Q: What surface does this minibinder cover on its target, a DUF2577 domain-containing protein from Bacillota?

The target sequence: MLEIIKQLALDAAEKGADFCVGTVTKAAPLTIRLEEGLELTEAFLVLTEDVLQAEETGSIQIEGGSWRAYRLKRSRALQAGEAVALLRADGGQQYLVLGRVRKEG

The 78-residue starting binder: SRSEQIQVASEFLDLIAAIQSSLTPEESAQLKQLGRDLIAMIRAGGPGPPSPEQEAQLDELDRRAAAIEAEDERRARQ

This is the structural model for those sequences.
Amino acid sequence: MLEIIKQLALDAAEKGADFCVGTVTKAAPLTIRLEEGLELTEAFLVLTEDVLQAEETGSIQIEGGSWRAYRLKRSRALQAGEAVALLRADGGQQYLVLGRVRKEG
Amino acid sequence: SRSEQIQVASEFLDLIAAIQSSLTPEESAQLKQLGRDLIAMIRAGGPGPPSPEQEAQLDELDRRAAAIEAEDERRARQ
């Protein structure tokens, strides 16, 4: 997963990356609609939460302390209506889902 | 909107920071350059200039990108 995320991010950077915002239309199976109306199903989506969740759920050493198990509000499943940041990669065949964004208003 | 674009850049910088230790220096530089270009595009784009709040958010993104670069340089001096 990490290697795929790296490759897609580097591919996007090489090609003058195309960032966009989408809206979750279904949580399961995950479906995200882009502003131009295109709906992306799971086959087109690569979630980055595994990378971030590994940092948050692996082990955290609190300064000067032992390793702690922690319960973080990690990877709460995306829900319909939420806006998400995306990075278009692989010629439009894959999108990295970067994280939630808050809509203004 | 510019506010949404600022959040997109924030999420991208979080991703770079999360995978930074797994990147070669060249790969890290490429992704950081993308992040800086995105920040510059957001600052220059849109109708009219950024609001004062948006300027503060963009300045913070600039500082985060610089912190990532400084960390790479510190590691490289080993």
């Amino acid at each position: 997963m990490l290697e795929i995320i790296k490759q897609l991010a580097l591919d996007a950077a090489e090609k003058g990356a195309d960032f966009c915002v989408g809206t979750v239309t279904k949580a399961a199976p995950l479906t995200i609609r882009l502003e131009e109306g295109l709906e992306l199903t799971e086959a087109f989506l690569v979630l980055t939460e595994d990378v971030l969740q590994a940092e948050e759920t692996g082990s955290i050493q609190i300064e000067g302390g032992s390793w702690r198990a922690y319960r973080l509000k990690r990877s709460r499943a995306l829900q319909a209506g939420e806006a998400v940041a995306l990075l278009r990669a692989d010629g439009g065949q894959q999108y990295l889902v970067l994280g939630r964004v808050r809509k203004e208003g | 909107s510019r506010s949404e674009q600022i959040q997109v850049a924030s999420e991208f910088l979080d991703l770079i920071a999360a995978i930074q230790s797994s990147l070669t220096p060249e790969e890290s530089a490429q992704l950081k350059q993308l992040g800086r270009d995105l920040i510059a595009m957001i600052r220059a784009g849109g109708p009219g200039p950024p609001s004062p709040e948006q300027e503060a958010q963009l300045d913070e993104l600039d500082r985060r990108a610089a912190a990532i670069e400084a960390e790479d340089e510190r590691r490289a001096r080993q």

A: It covers a largely nonpolar surface spanning helices, strands and loops. The binder's first helix runs across target residues including Ile5, Phe19, Leu87 and Val101, while its second lies against the target's Ala9, Leu10, Ala13 and Phe19. All structures and outcomes here are computed, not measured.

Q: True or false: with F12Y, L23E and L31F, the binder is predicted to bind less well than the starting design.

A: True, far less well. Originally, binder Phe12 rests on target Phe19 and Leu87, binder Leu23 on target Lys6, and binder Leu31 on target Ala9 and Leu10. The mutant has no reliable placement. Added polarity or bulk may spoil these contacts, but no single mutation can be blamed.

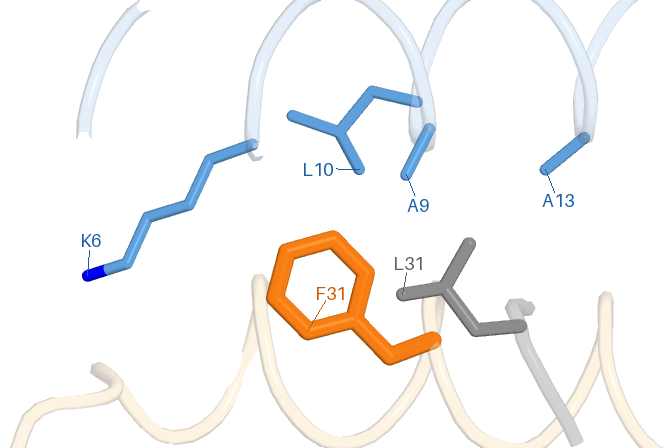
Binder mutation L31F, with the old side chain gray, the new one orange, and target Lys6, Ala9, Leu10 and Ala13 blue. These views use one predicted model apiece and draw its polar contacts as dashes; the description keeps to bonds found in a majority of the models.

Q: Is the I68L mutant expected to keep, gain or lose binding?

A: It is expected to keep it. Neither side chain at this third-helix position makes a lasting target contact. The starting design remains the current lead.

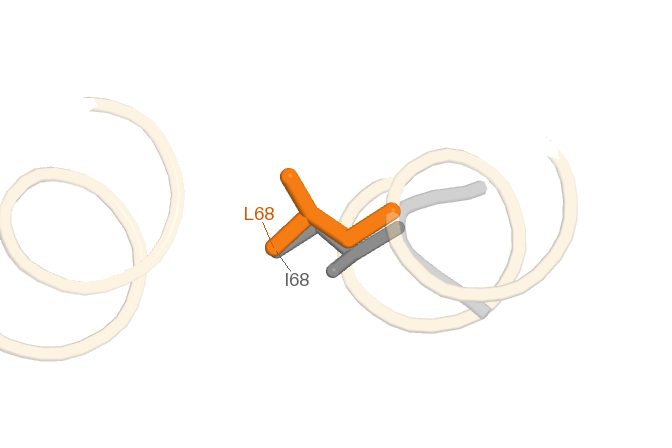
Binder mutation I68L, with no target residue near enough to draw.

Q: Do E4Q and E27S together favour binding or disfavour it?

A: They strongly disfavour it in the prediction, leaving the binder's position uncertain. Binder Glu4 sits near target Glu35, so removing its charge might ease repulsion, while binder Glu27 lies against target Leu10, which serine may not reach. The contacts do not clearly explain so large a loss.

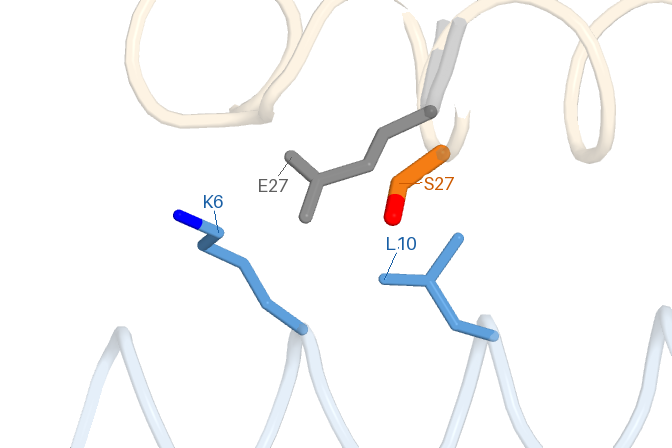
Binder mutation E27S, laid onto the earlier pose beside target Lys6 and Leu10.

Q: Does L38F leave affinity intact?

A: No, predicted affinity increases. Both side chains at this second-helix position touch target Phe19, but an aromatic ring plausibly fits against it more fully. Binder Glu11 also gains contact with target Ala85. This mutant becomes the current lead.

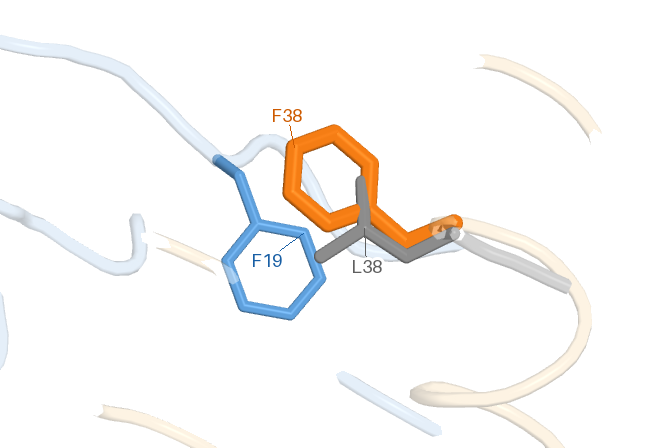
Binder mutation L38F beside target Phe19.

Q: True or false: adding Q54Y weakens predicted binding relative to the current lead.

A: True, and greatly, with no dependable bound arrangement. Binder Gln54, in the third helix, has no consistent target contact, so the contacts leave this loss unexplained.

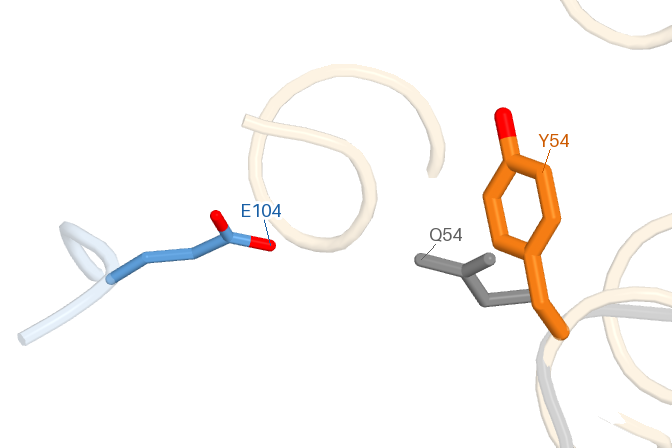
Binder mutation Q54Y, laid onto the earlier pose near target Glu104.

Q: Should A18P, L31D and F38W together keep, gain or lose binding?

A: They are expected to lose much of it. Binder Ala18 grazes target Val51 and Leu52, while binder Leu31 and Phe38 cover nonpolar target side chains. The mutant cannot be placed with confidence. Proline could distort the first helix, aspartate could bury a charge, and tryptophan could crowd target Phe19, but these effects cannot be separated.

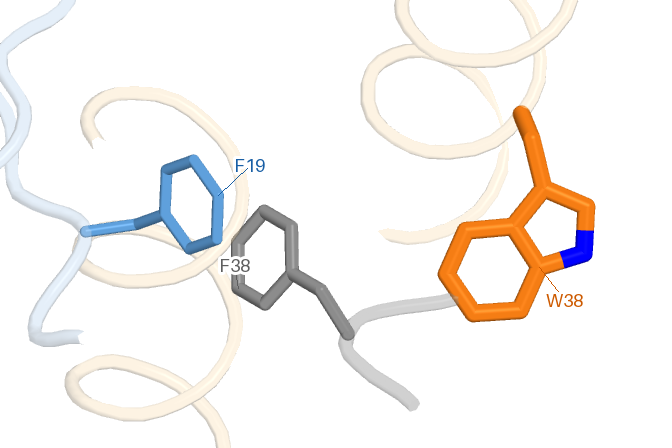
Binder mutation F38W, laid onto the earlier pose beside target Phe19.

Q: Does Q30K favour binding or disfavour it?

A: Neither, the prediction suggests. In the second helix, binder Gln30 lies against target Leu10 and Ala13, whereas lysine forms a salt bridge with target Glu14. Binder Glu4 also loses contact with target Lys103, so gains and losses may cancel. The current lead is unchanged.

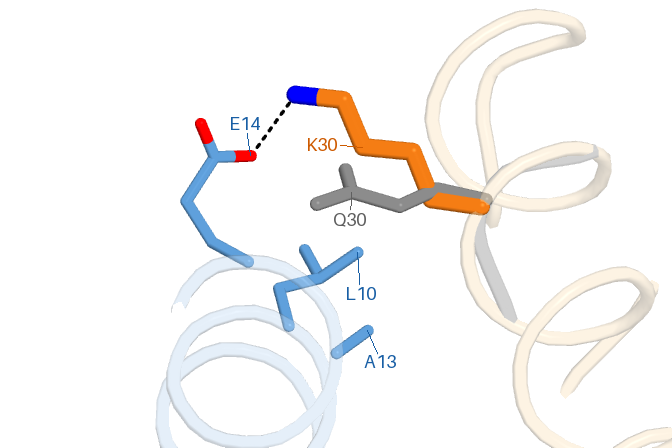
Binder mutation Q30K with target Leu10, Ala13 and Glu14.

Q: Does Q30K combined with K32V leave affinity intact?

A: No, modelled affinity rises. Here binder Lys30 only brushes target Leu10 and Ala13, without the salt bridge, and binder position 32 has no stable target contact before or after. Since Q30K alone is neutral, K32V appears to make the difference, at least alongside Lys30, though the contacts do not show how. Both join L38F in the current lead.

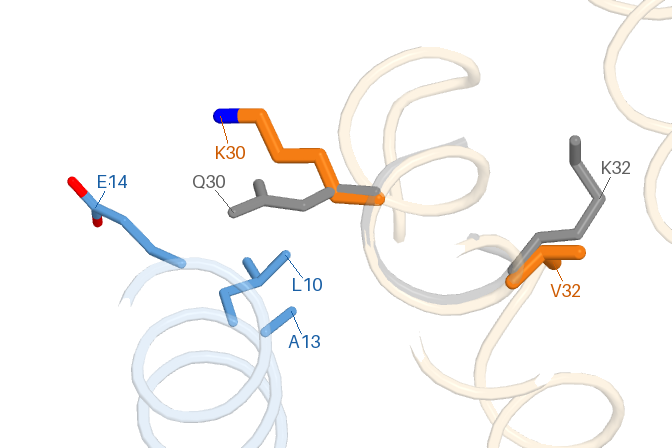
Binder mutations Q30K and K32V with target Leu10, Ala13 and Glu14.

Q: True or false: with L31K, the binder no longer matches the current lead.

A: True, predicted binding is far weaker, and no trustworthy complex emerges. Binder Leu31 sits against target Ala9 and Leu10, a nonpolar patch that probably cannot compensate for burying lysine's charge.

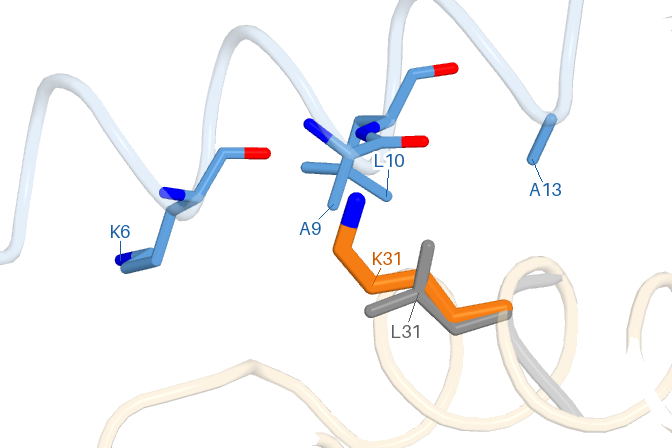
Binder mutation L31K, laid onto the earlier pose with target Lys6, Ala9, Leu10 and Ala13.

Q: Is a mutant with L15Y, S22N and L31F likely to keep, gain or lose binding?

A: It is predicted to lose heavily, with no settled placement. In the current lead, binder Leu15 nestles among target Ile5, Thr48 and Leu52, and binder Ser22 makes a backbone hydrogen bond with target Lys6. Aromatic rings may overfill the sites of binder Leu15 and Leu31, although none of these mutations is isolated.

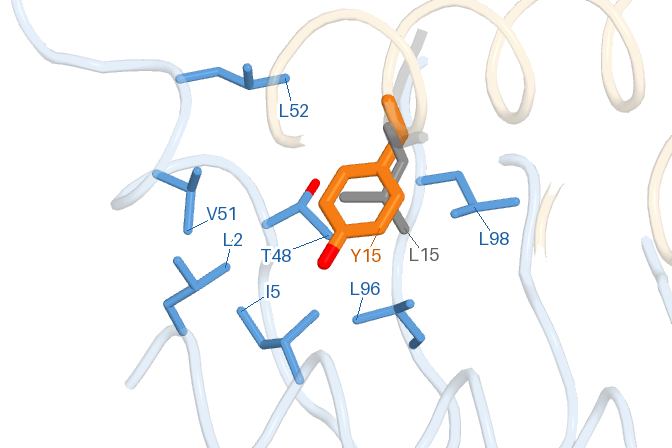
Binder mutation L15Y among target residues including Ile5, Thr48, Val51 and Leu52.

Q: Do Q7K and V8F favour binding or disfavour it?

A: They sharply disfavour modelled binding. Binder Gln7 lies along target Val101 and Arg102, hydrogen bonding to the latter's backbone, and binder Val8 fits against target Phe19 and Ala85. The mutant's position is unreliable. Losing that hydrogen bond or forcing a ring into valine's space could be responsible.

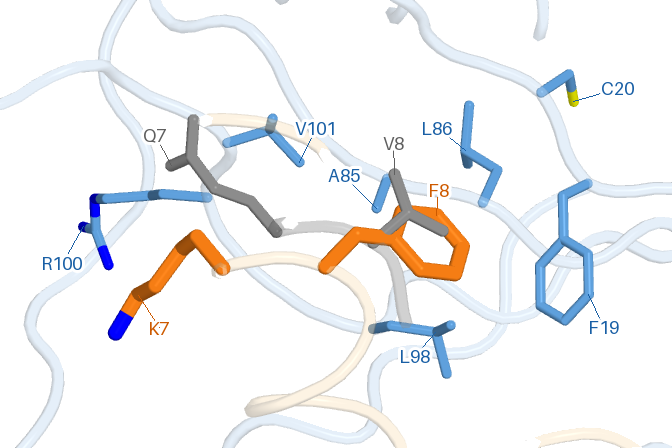
Binder mutations Q7K and V8F near target residues including Phe19, Ala85 and Val101.

Q: Do E11V, E27L and F38Y leave affinity intact?

A: No, predicted affinity drops. Binder Glu11 spans target Ala85, Leu98 and Gly99, but the shorter valine reaches only Leu98. Binder Leu27 and Tyr38 retain the contacts with target Leu10 and Phe19, respectively. Elsewhere, binder Glu4 loses target Lys103 and its hydrogen bond to the Glu104 backbone, and binder Phe12 leaves target Leu87. The combination seems to loosen the first helix's fit.

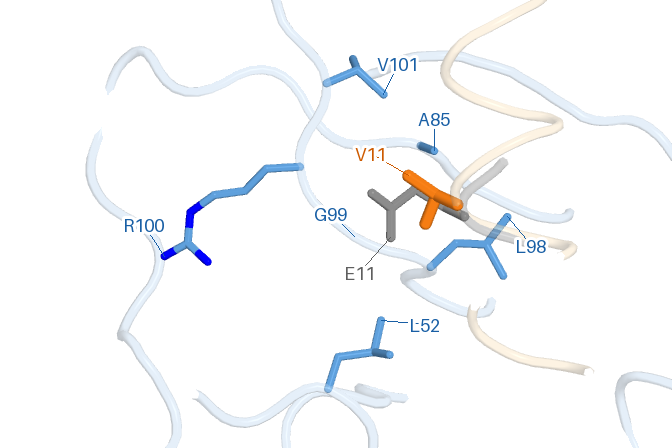
Binder mutation E11V near target residues including Ala85, Leu98 and Gly99.

Q: True or false: with L31W, expected binding falls below that of the current lead.

A: True, far below, and the bound arrangement becomes uncertain. Tryptophan is hydrophobic but probably too large for leucine's place against target Ala9 and Leu10. Taken with L31K, this suggests that both size and nonpolar character matter here.

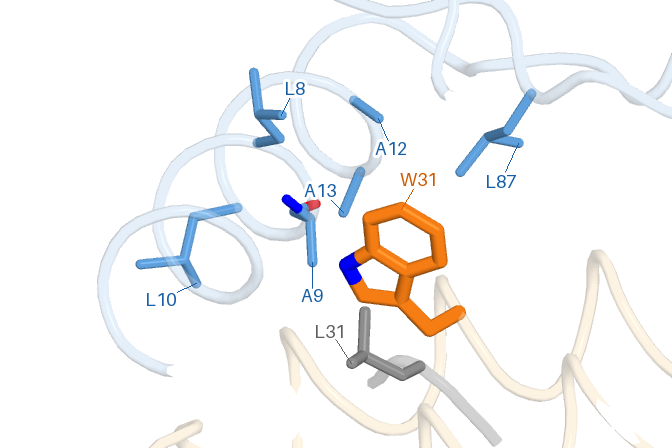
Binder mutation L31W among target residues including Ala9, Leu10, Ala13 and Leu87.

Q: Would D14A with I19A keep, gain or lose binding?

A: The pair is expected to lose binding. Binder Asp14 only skims target Leu52, and alanine makes no lasting contact. Binder Ile19 meets target Leu2 and Val51, whereas Ala19 touches Met1 instead. Binder Leu15 trades target Leu52 for Met1, binder Ser22 loses its hydrogen bond, and binder Glu11 approaches the like-charged target Asp50. This suggests a shifted fit that a new salt bridge, from binder Glu27 to target Lys6, does not offset.

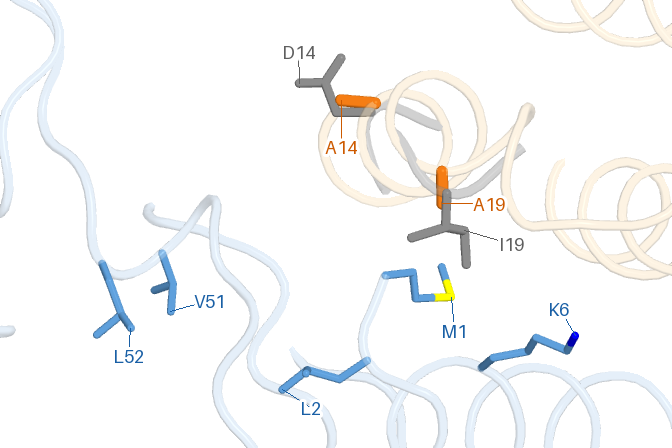
Binder mutations D14A and I19A with target Met1, Leu2, Lys6, Val51 and Leu52.

Q: Do Q5M, L34A and I68L favour binding or disfavour it?

A: They favour it, by prediction. Binder Gln5 has no regular partner, but methionine reaches target Val21. Binder Leu34 touches target Ala13 and Phe19, while alanine keeps only Ala13. Binder Ser22 gains packing against target Lys6, and binder Phe12 loses target Leu98. The new nonpolar contact is a plausible contributor, and I68L is neutral in the starting design, but credit cannot be assigned. All three enter the current lead.

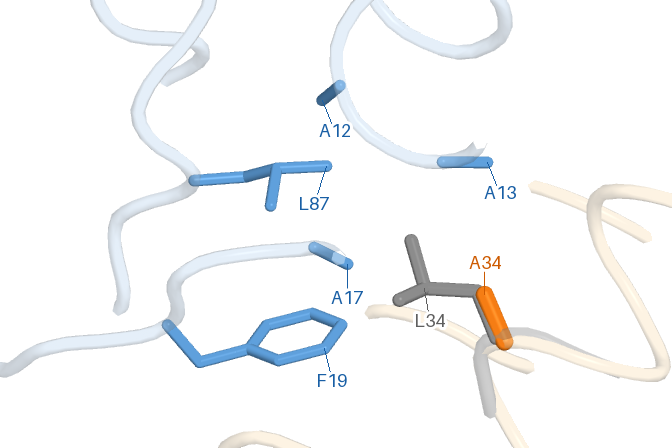
Binder mutation L34A with target Ala12, Ala13, Ala17, Phe19 and Leu87.

Q: Do S22D and F38L leave affinity intact?

A: Yes, computed affinity is about the same. Binder Asp22 keeps the backbone hydrogen bond with target Lys6 but leans on Leu2 instead, and binder Leu38 still touches target Phe19. Binder Met5 and Phe12 gain target Phe19 and Leu98, respectively, while binder Ser1 loses a hydrogen bond to target Glu104 and binder Glu4 nears target Glu35. The new packing may offset the loss of the ring. The current lead stands.

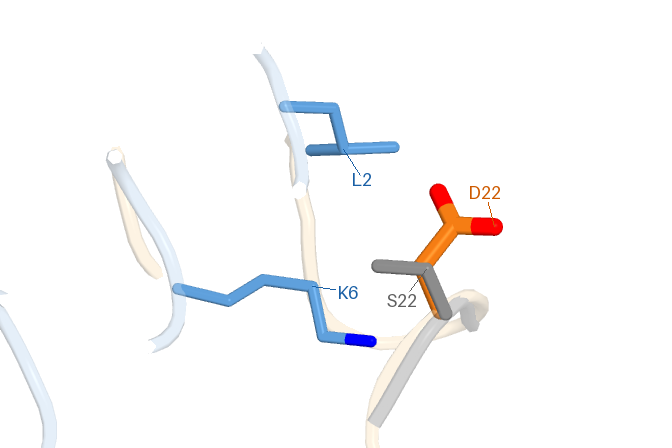
Binder mutation S22D beside target Leu2 and Lys6.

Q: True or false: with Q7R, F12Y and E27V, predicted binding no longer equals the current lead's.

A: True, it is much weaker, with no convincing placement. Arginine may disrupt binder Gln7's hydrogen bond to target Arg102, tyrosine adds a hydroxyl where binder Phe12 meets target Phe19 and Leu87, and valine, a poorer helix former, replaces binder Glu27 beside target Leu10. Any of these could contribute.

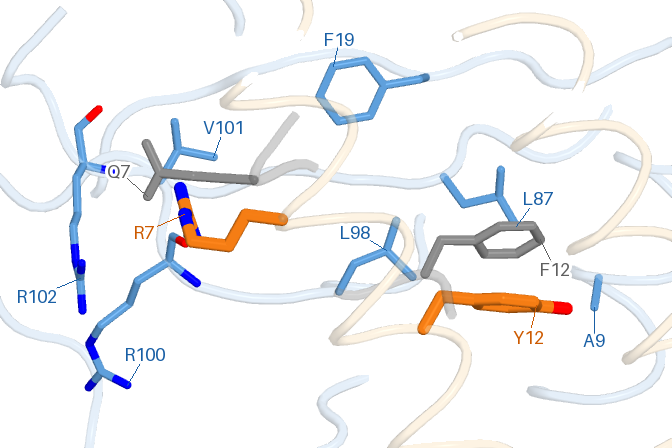
Binder mutations Q7R and F12Y near target residues including Phe19, Leu87, Val101 and Arg102.

Q: Which design ranks highest overall?

A: The one carrying Q5M, Q30K, K32V, L34A, L38F and I68L. Its predicted binding is far better than the starting design's, and its interface is modelled with confidence.

Its sequence: SRSEMIQVASEFLDLIAAIQSSLTPEESAKLVQAGRDFIAMIRAGGPGPPSPEQEAQLDELDRRAAALEAEDERRARQ

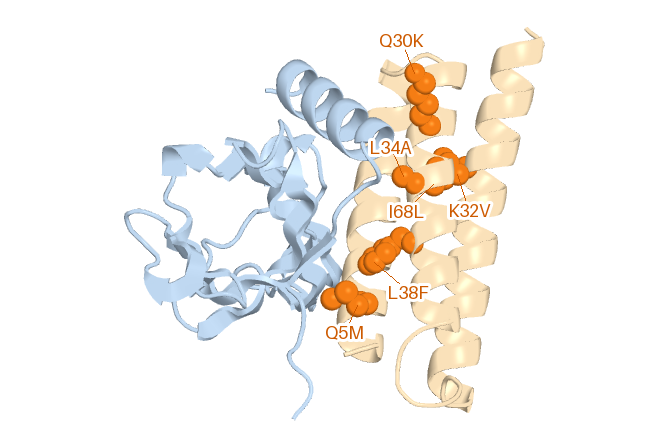
The whole final complex, with the target pale blue, the binder pale orange, and side chains that differ from the start as orange spheres.

Q: What does this target want from a binder?

A: The predictions favour closely fitted nonpolar side chains. Binder Val8, Phe12 and Phe38 surround target Phe19, with phenylalanine beating leucine at 38 when changed alone. Binder Leu15 and Ile19 cover target Ile5 and Leu2, and binder Leu31 fits target Ala9 and Leu10. Binder Met5 reaches target Val21, and in its company alanine suffices at 34. Among polar residues, binder Glu4, Gln7 and Ser22 supply hydrogen bonds, while Glu11 stretches across target Ala85, Leu98 and Gly99.

The clearest things to avoid are charge or great bulk at binder position 31 and, for unclear reasons, tyrosine at 54. Larger side chains at 8, 12 and 15, positive charge at 7, and shorter side chains at 11 and 19 are also disfavoured in the predictions, though that evidence comes only from combined mutations.